A cysteine sits in a loop on arsenate reductase from Sphingomonas, at a site rich in arginines. This enzyme is our target, and the binder is a helical miniprotein of 92 residues.

Target sequence: MKATIWHNPACGTSRKTLAILNESGADVTVIEYLGQPYTREKLEQLLRDSGMTAKDALRTRGTDAEERGLIEADDETVLEAMLQDPSYVNRPFVETEKGVRFCRPQDKVREIL

Starting binder: DDFFEEILRVFERFFGFIYRIYRVIRELIRELFERIDSEEEFNKLMDELHELLMEAAEERHGDRSEEEFYEEFDDYDEKVYLELLEIFQRNQ

Predicted complex (target, then binder):
């Protein structure tokens, strides 16, 4: 089974999600999204297929999102900020042949294995 | 020594309940002194640290919802990771 994880190695939840993927025997592609900004198409697809809005996926703690007014902004504004600076995208997203999950907590990844 | 003080200062800055994490700090220091020589090994150690810190932090959960607590803890965990990674890289 092929799996893609948008990974932040500094994040414990992201590391644990990757460990579950590796333990499952999946063929894992790791994208460190902080160094590879999302395309609009991919980010919209991840959000849509996980059932989330951009505001649902906004990372507020550890970013300047509140100072930038993103907590109160509409979804399109948040999405544009995420495209310009991937640090605003919460993590990790995982995609497999079975779907997309926002894996917080990490055990949600088991739903698509 | 300076190495120990750096590690302890990171934990003291982010986790006031150092008694609960003392064993974790000691094991982390021991692993770093045994010269973990790859980022892969460092990440495995950080995963163990995450579990122990999560357990210790859950007792300080208070009245926050589980989701609010989890988000706050994850912010601290990332900051700890980045500072320990810097210390690890300087001692390679």
């Amino acid at each position: 089974m092929k799996a893609t994880i948008w990974h932040n190695p500094a994040c414990g939840t992201s590391r644990k999600t990757l460990a579950i993927l590796n333990e499952s025997g999946a063929d894992v592609t790791v994208i460190e999204y902080l160094g590879q900004p999302y395309t609009r198409e991919k980010l919209e697809q991840l959000l849509r297929d996980s059932g989330m809005t951009a505001k649902d996926a906004l990372r507020t703690r550890g970013t300047d999102a509140e100072e930038r007014g993103l907590i109160e902004a509409d979804d399109e504004t948040v999405l544009e900020a995420m495209l310009q600076d991937p640090s605003y995208v919460n993590r990790p997203f995982v995609e497999t042949e079975k779907g997309v999950r926002f894996c917080r907590p990490q055990d949600k990844v088991r739903e698509i294995l | 020594d300076d190495f120990f003080e750096e590690i302890l200062r990171v934990f003291e800055r982010f986790f006031g309940f150092i008694y609960r994490i003392y064993r974790v700090i000691r094991e982390l220091i021991r692993e770093l002194f045994e010269r973990i020589d790859s980022e892969e090994e460092f990440n495995k150690l950080m995963d163990e640290l995450h579990e122990l810190l999560m357990e210790a932090a859950e007792e300080r959960h208070g009245d926050r919802s589980e989701e609010e607590f989890y988000e706050e803890f994850d912010d601290y965990d990332e900051k700890v990771y980045l500072e320990l990674l810097e210390i690890f890289q300087r001692n390679q």

The cysteine is the target's C11, flanked by P9, A10, G12 and T13. Its positively charged neighbors include R15, K16, R59, R61, R91 and R104, and the binder faces them with its fourth and fifth helices. Every structure and outcome here comes from computer prediction, with nothing measured in a lab. Substitutions are always in the binder, and each mutant is built from the running best and compared with it.

Problem: What happens when the starting binder takes D47→T, H50→Y and R64→L?

Solution: Predicted affinity increases, and this mutant becomes the running best. On helix 4, T47 gives up the aspartate's salt bridge to target R15 but rests against both R15 and K16. Y50 covers target G12 and K16 as the histidine did, with a larger ring. Loop position 64 has no lasting contact before or after. No single substitution can take the credit.

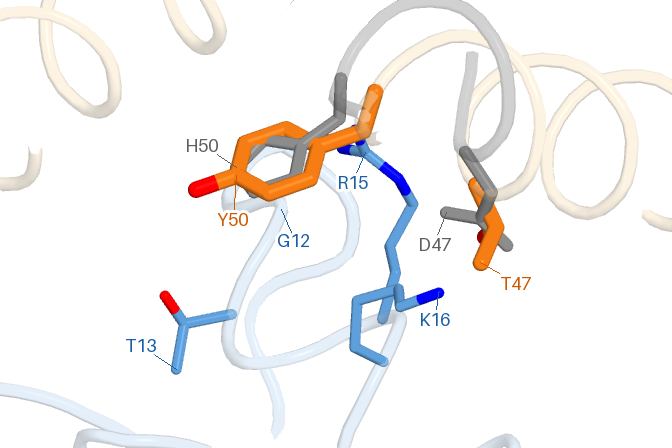
H50→Y and D47→T beside target G12, T13, R15 and K16, with old side chains gray, new ones orange and target residues blue. The close-ups each come from a single predicted structure, whose polar contacts are dashed; the text counts only contacts that most of the models share.

Problem: What does D75→Y do on helix 5?

Solution: It increases predicted affinity and is carried forward. The aspartate only grazes target R61 and G62, whereas the tyrosine lies against both, and binder D74 gains a hydrogen bond to target T13. A broad ring probably suits the flat face of an arginine and the exposed backbone of a glycine.

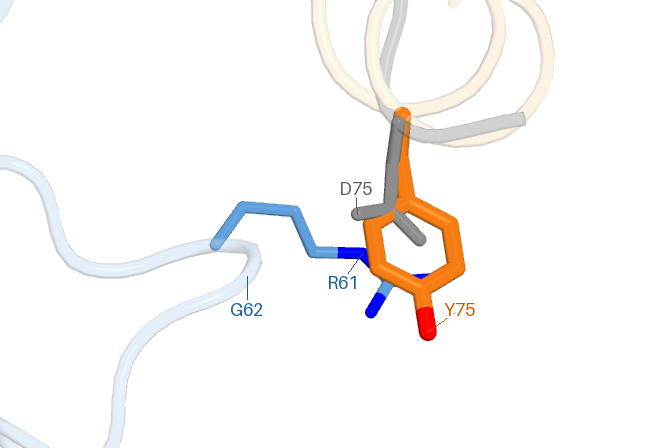
D75→Y next to target R61 and G62.

Problem: How does the binder fare with M46→Q, T47→Y and Y81→M?

Solution: Predicted affinity decreases sharply, and the mutant is dropped. No reliable bound arrangement emerges. In the running best, all three positions touch target R15, and Y81 also covers P9 and A10. Crowding at 47 or losing the ring at 81 could each be responsible.

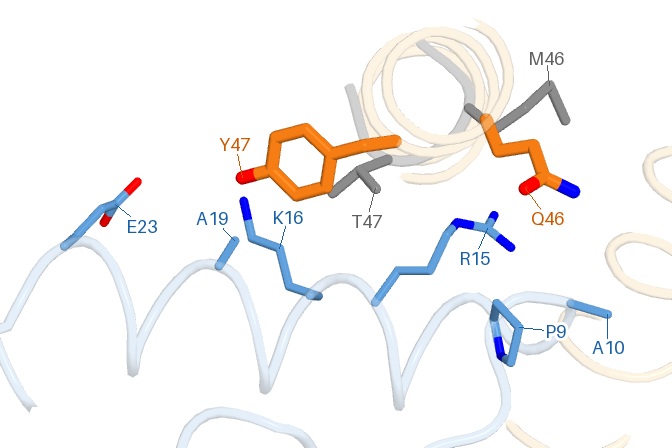
T47→Y and M46→Q near target R15, K16 and A19.

Problem: What follows from Y70→I on helix 5?

Solution: An increase in predicted affinity makes this the running best. The tyrosine hydrogen-bonds to target T13 and leans on T13 and R104. Isoleucine instead meets target P105, a plausible partner for a compact nonpolar side chain. Elsewhere, binder E72 settles against target R61, while E78 loses its contact with A10 and its salt bridge to R91.

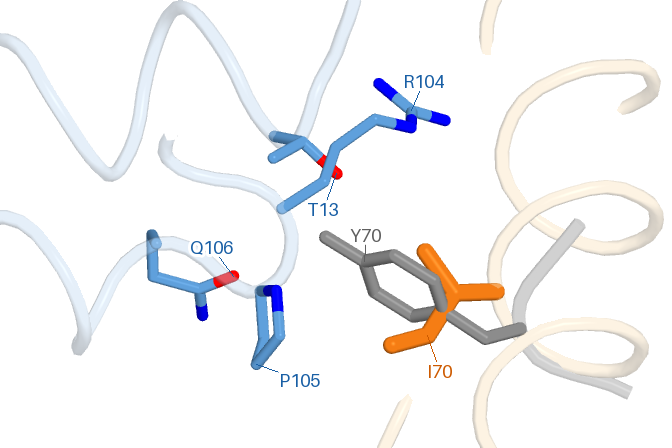
Y70→I among target T13, R104, P105 and Q106.

Problem: Does N43→R on helix 4 make a difference?

Solution: Predicted affinity holds about level, so N43 stays. The asparagine skims target P9 and R15, while the arginine sits against P9 and forms a salt bridge with target E32. Added contacts do not guarantee a gain.

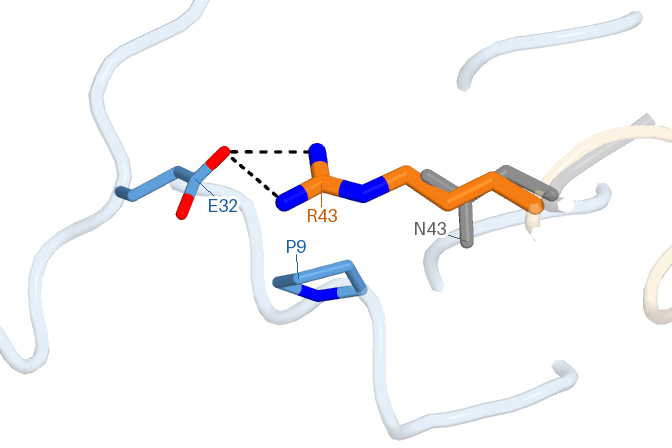
N43→R with target P9 and E32.

Problem: What about E72→V, Y75→E and L82→M together?

Solution: Predicted affinity decreases, and the running best stands. V72 loses the salt bridge to target R61 and hardly reaches it. E75 forms its own bridge to R61 but loses the tyrosine's contact with G62, and M82 only brushes target A10, where leucine fits closely. The new charge pair apparently cannot offset the combined losses.

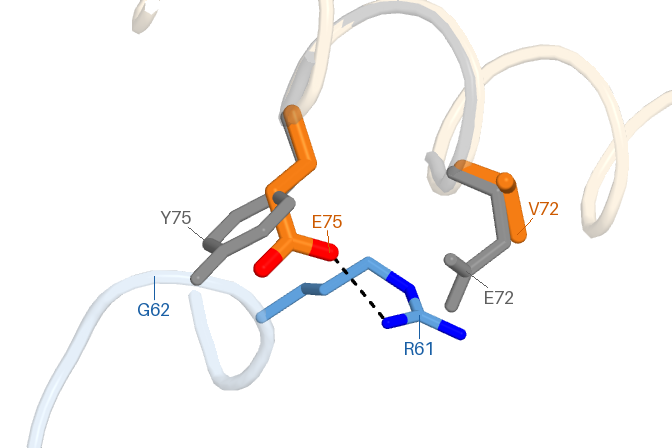
Y75→E and E72→V beside target R61 and G62.

Problem: What is the effect of M46→A, D77→G and Y81→Q?

Solution: There is a large decrease in predicted affinity, with no dependable placement of the binder, and the mutant is discarded. Glycine removes D77's salt bridge to target R15 and its hydrogen bond to the G12 backbone, and may loosen the helix. The other substitutions replace side chains that rest on R15, so the blame cannot be divided.

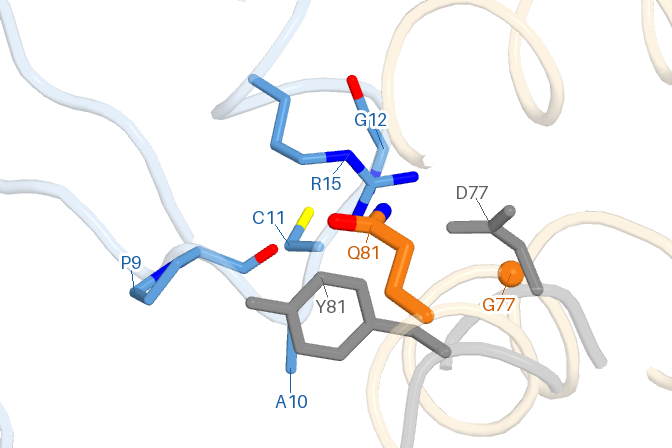
D77→G and Y81→Q, overlaid on the earlier design's pose, near target P9, A10, G12 and R15.

Problem: What comes of reversing a charge on helix 1 with R9→E?

Solution: Predicted affinity is essentially unchanged, and the binder keeps R9. Neither side chain holds a contact with the target, which probably explains the indifference.

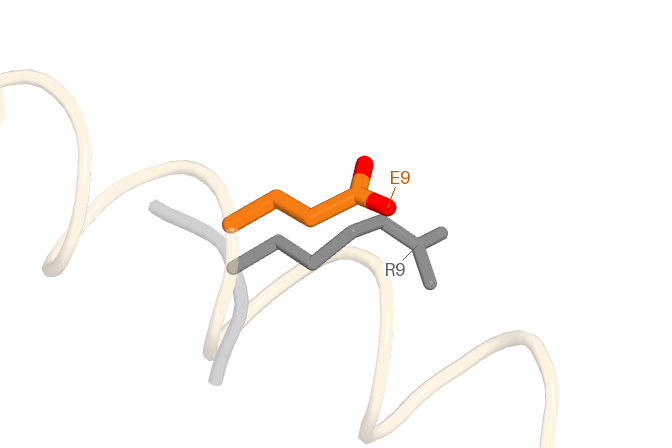
R9→E, with no target residue near enough to draw.

Problem: How do T47→V, E78→D and Y81→E play out?

Solution: Predicted affinity decreases steeply, leaving the running best in place. The model cannot seat this binder with confidence. Valine removes the hydroxyl at 47, aspartate shortens the side chain that bridges to target R59, and glutamate replaces the ring over target P9, A10 and R15. Every mutant so far that replaces Y81 does this badly, though none changes it alone.

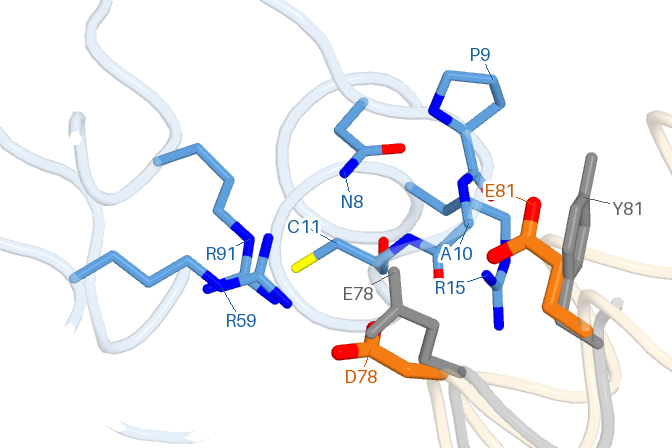
Y81→E and E78→D, overlaid on the earlier design's pose, near target P9, A10, R15, R59 and R91.

Problem: What if helix 4 takes the shorter acid, E51→D?

Solution: Predicted affinity stays about the same, and E51 remains. Both acids touch target K16, and the aspartate adds a salt bridge to it, to no evident benefit.

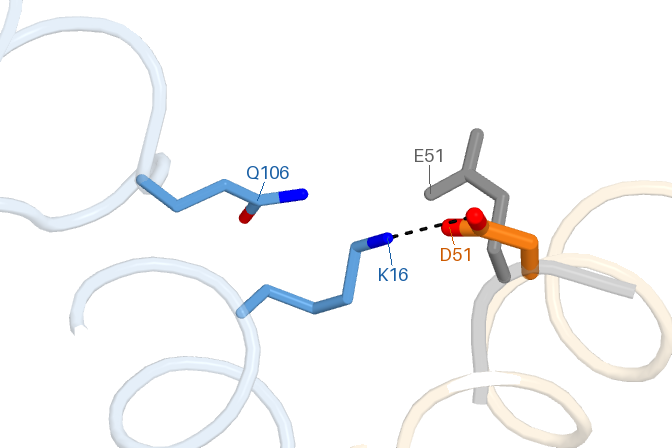
E51→D near target K16 and Q106.

Problem: Where does N43→Q lead?

Solution: It decreases predicted affinity and is not kept. Glutamine, like asparagine, only skims target P9 and R15. Binder T47 gains a hydrogen bond to R15 and E72 loses its close fit with target R61, but these shifts offer no clear explanation.

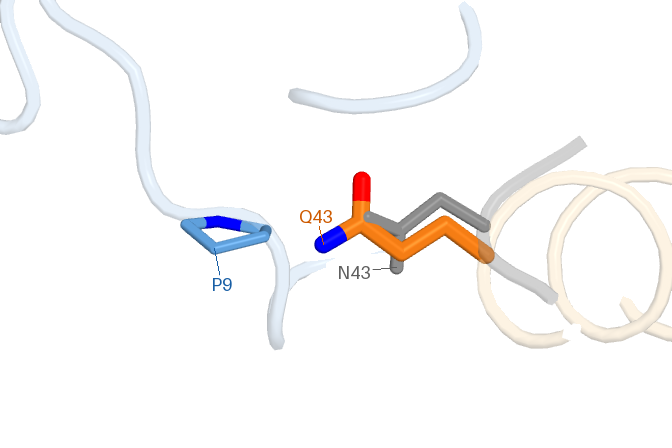
N43→Q beside target P9.

Problem: What is the result of Y50→F?

Solution: Predicted affinity decreases greatly, so the tyrosine stays. Phenylalanine still covers target G12 and K16, but cannot make the hydrogen bond to T13 that Y50 forms in the running best. Since the side chains differ only by a hydroxyl, that bond is the likely reason.

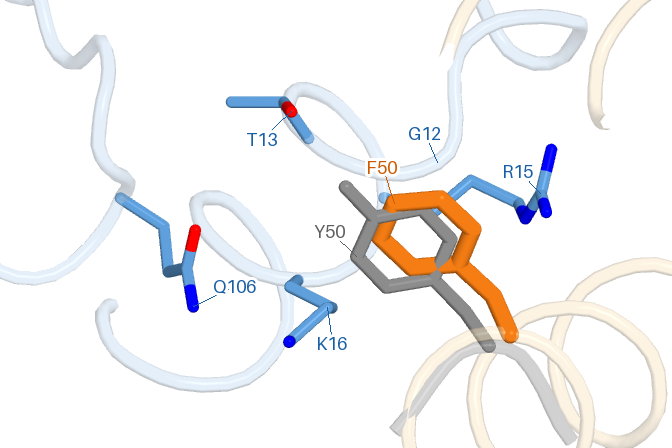
Y50→F with target G12, T13, R15 and K16.

Problem: How does the target receive E51→K, E78→K and L82→K?

Solution: A steep decrease in predicted affinity rules this mutant out, and no trustworthy complex is modelled. The lysines replace residues that touch target K16, bridge to R59 and rest on A10, respectively. Repulsion from the positive site is plausible, though no one lysine can be singled out.

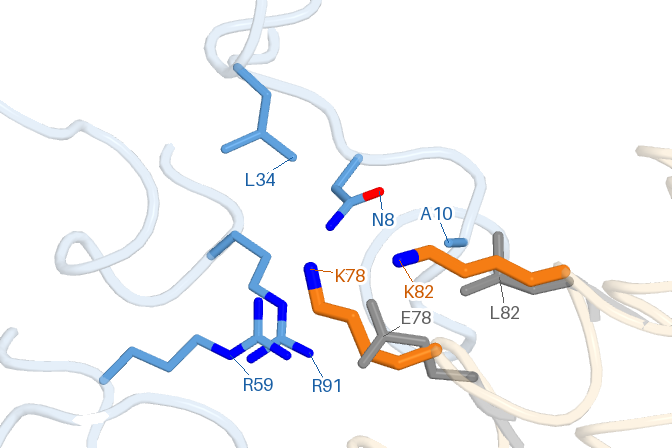
E78→K and L82→K, overlaid on the earlier design's pose, near target A10, R59 and R91.

Problem: What do G16→P, T47→D and Y75→D do together?

Solution: Predicted affinity decreases by a wide margin, and none is kept. D47 regains its salt bridge to target R15 but leaves K16, and D75 touches R61 without G62. Binder M46 and Y81 also lose contacts with R15, although E78 recovers A10 and R91. The proline makes no stable target contact but could distort helix 2, so the aspartates may not be the whole story.

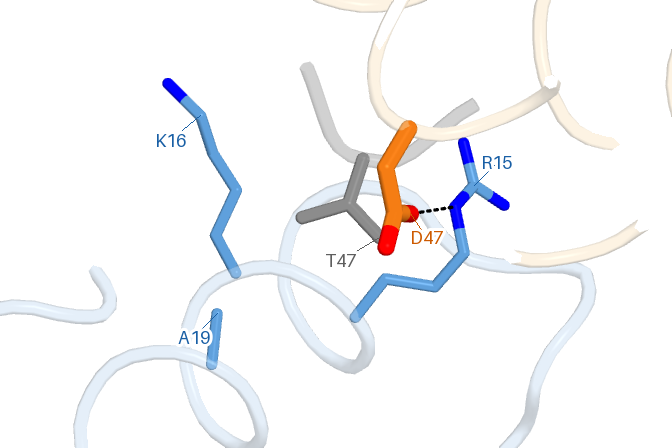
T47→D near target R15, K16 and A19.

Problem: What happens with E51→R, opposite target K16?

Solution: Predicted affinity hardly moves, and the running best is retained. The arginine makes only glancing contact with K16. With aspartate also tolerated, charge at position 51 seems to matter little.

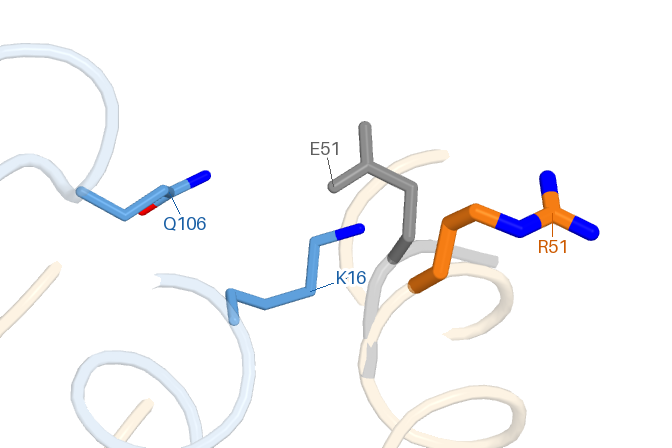
E51→R near target K16 and Q106.

Problem: What does V24→G do in a binder loop?

Solution: Predicted affinity increases, and the substitution is kept. Neither residue has a lasting target contact, though binder E78 again rests on target A10. Glycine may ease the turn between helices, but the contacts do not settle the cause.

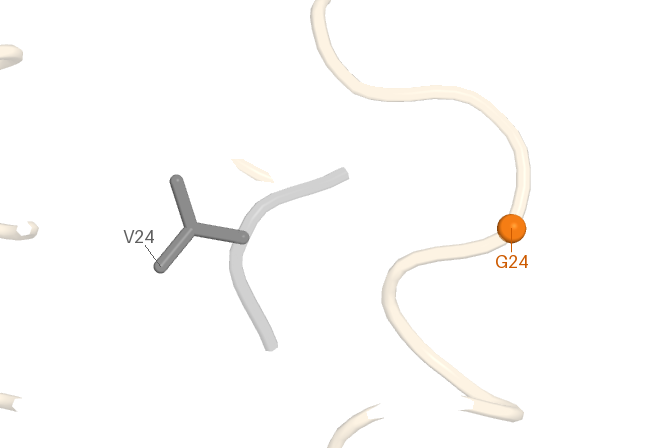
V24→G, with the old binder overlaid on the new pose and no target residue near enough to draw.

That mutant is the overall best, carrying V24→G, D47→T, H50→Y, R64→L, Y70→I and D75→Y. Its predicted affinity is far above the starting binder's, and its interface is modelled with confidence.

Final binder: DDFFEEILRVFERFFGFIYRIYRGIRELIRELFERIDSEEEFNKLMTELYELLMEAAEERHGDLSEEEFIEEFDYYDEKVYLELLEIFQRNQ

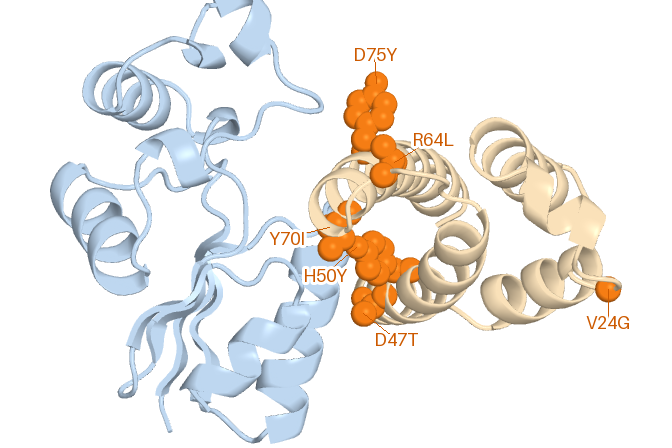
The whole final complex, with the target pale blue, the binder pale orange and side chains that differ from the start as orange spheres.

For this target, the predictions favor tyrosines set among acids. The clearest evidence is for binder Y50, whose hydroxyl reaches target T13, and Y75, which covers R61 and G62. Binder Y81 over P9, A10 and R15, and L82 against A10, also look worth preserving, though they are only changed alongside other residues. Isoleucine is favored over tyrosine at 70, and glycine over valine at 24.

Binder acids on helix 5 meet the target's arginines: E71 and D74 pair with R104, E72 with R61, D77 with R15 and E78 with R59. On helix 4, M46 and T47 also contact R15, while position 51 accepts either charge.

The predictions argue against removing the hydroxyl at 50, placing glutamine at 43, or bringing a cluster of lysines to this positive surface. Nor do they favor acids everywhere: at 75, a ring does better than aspartate even beside an arginine.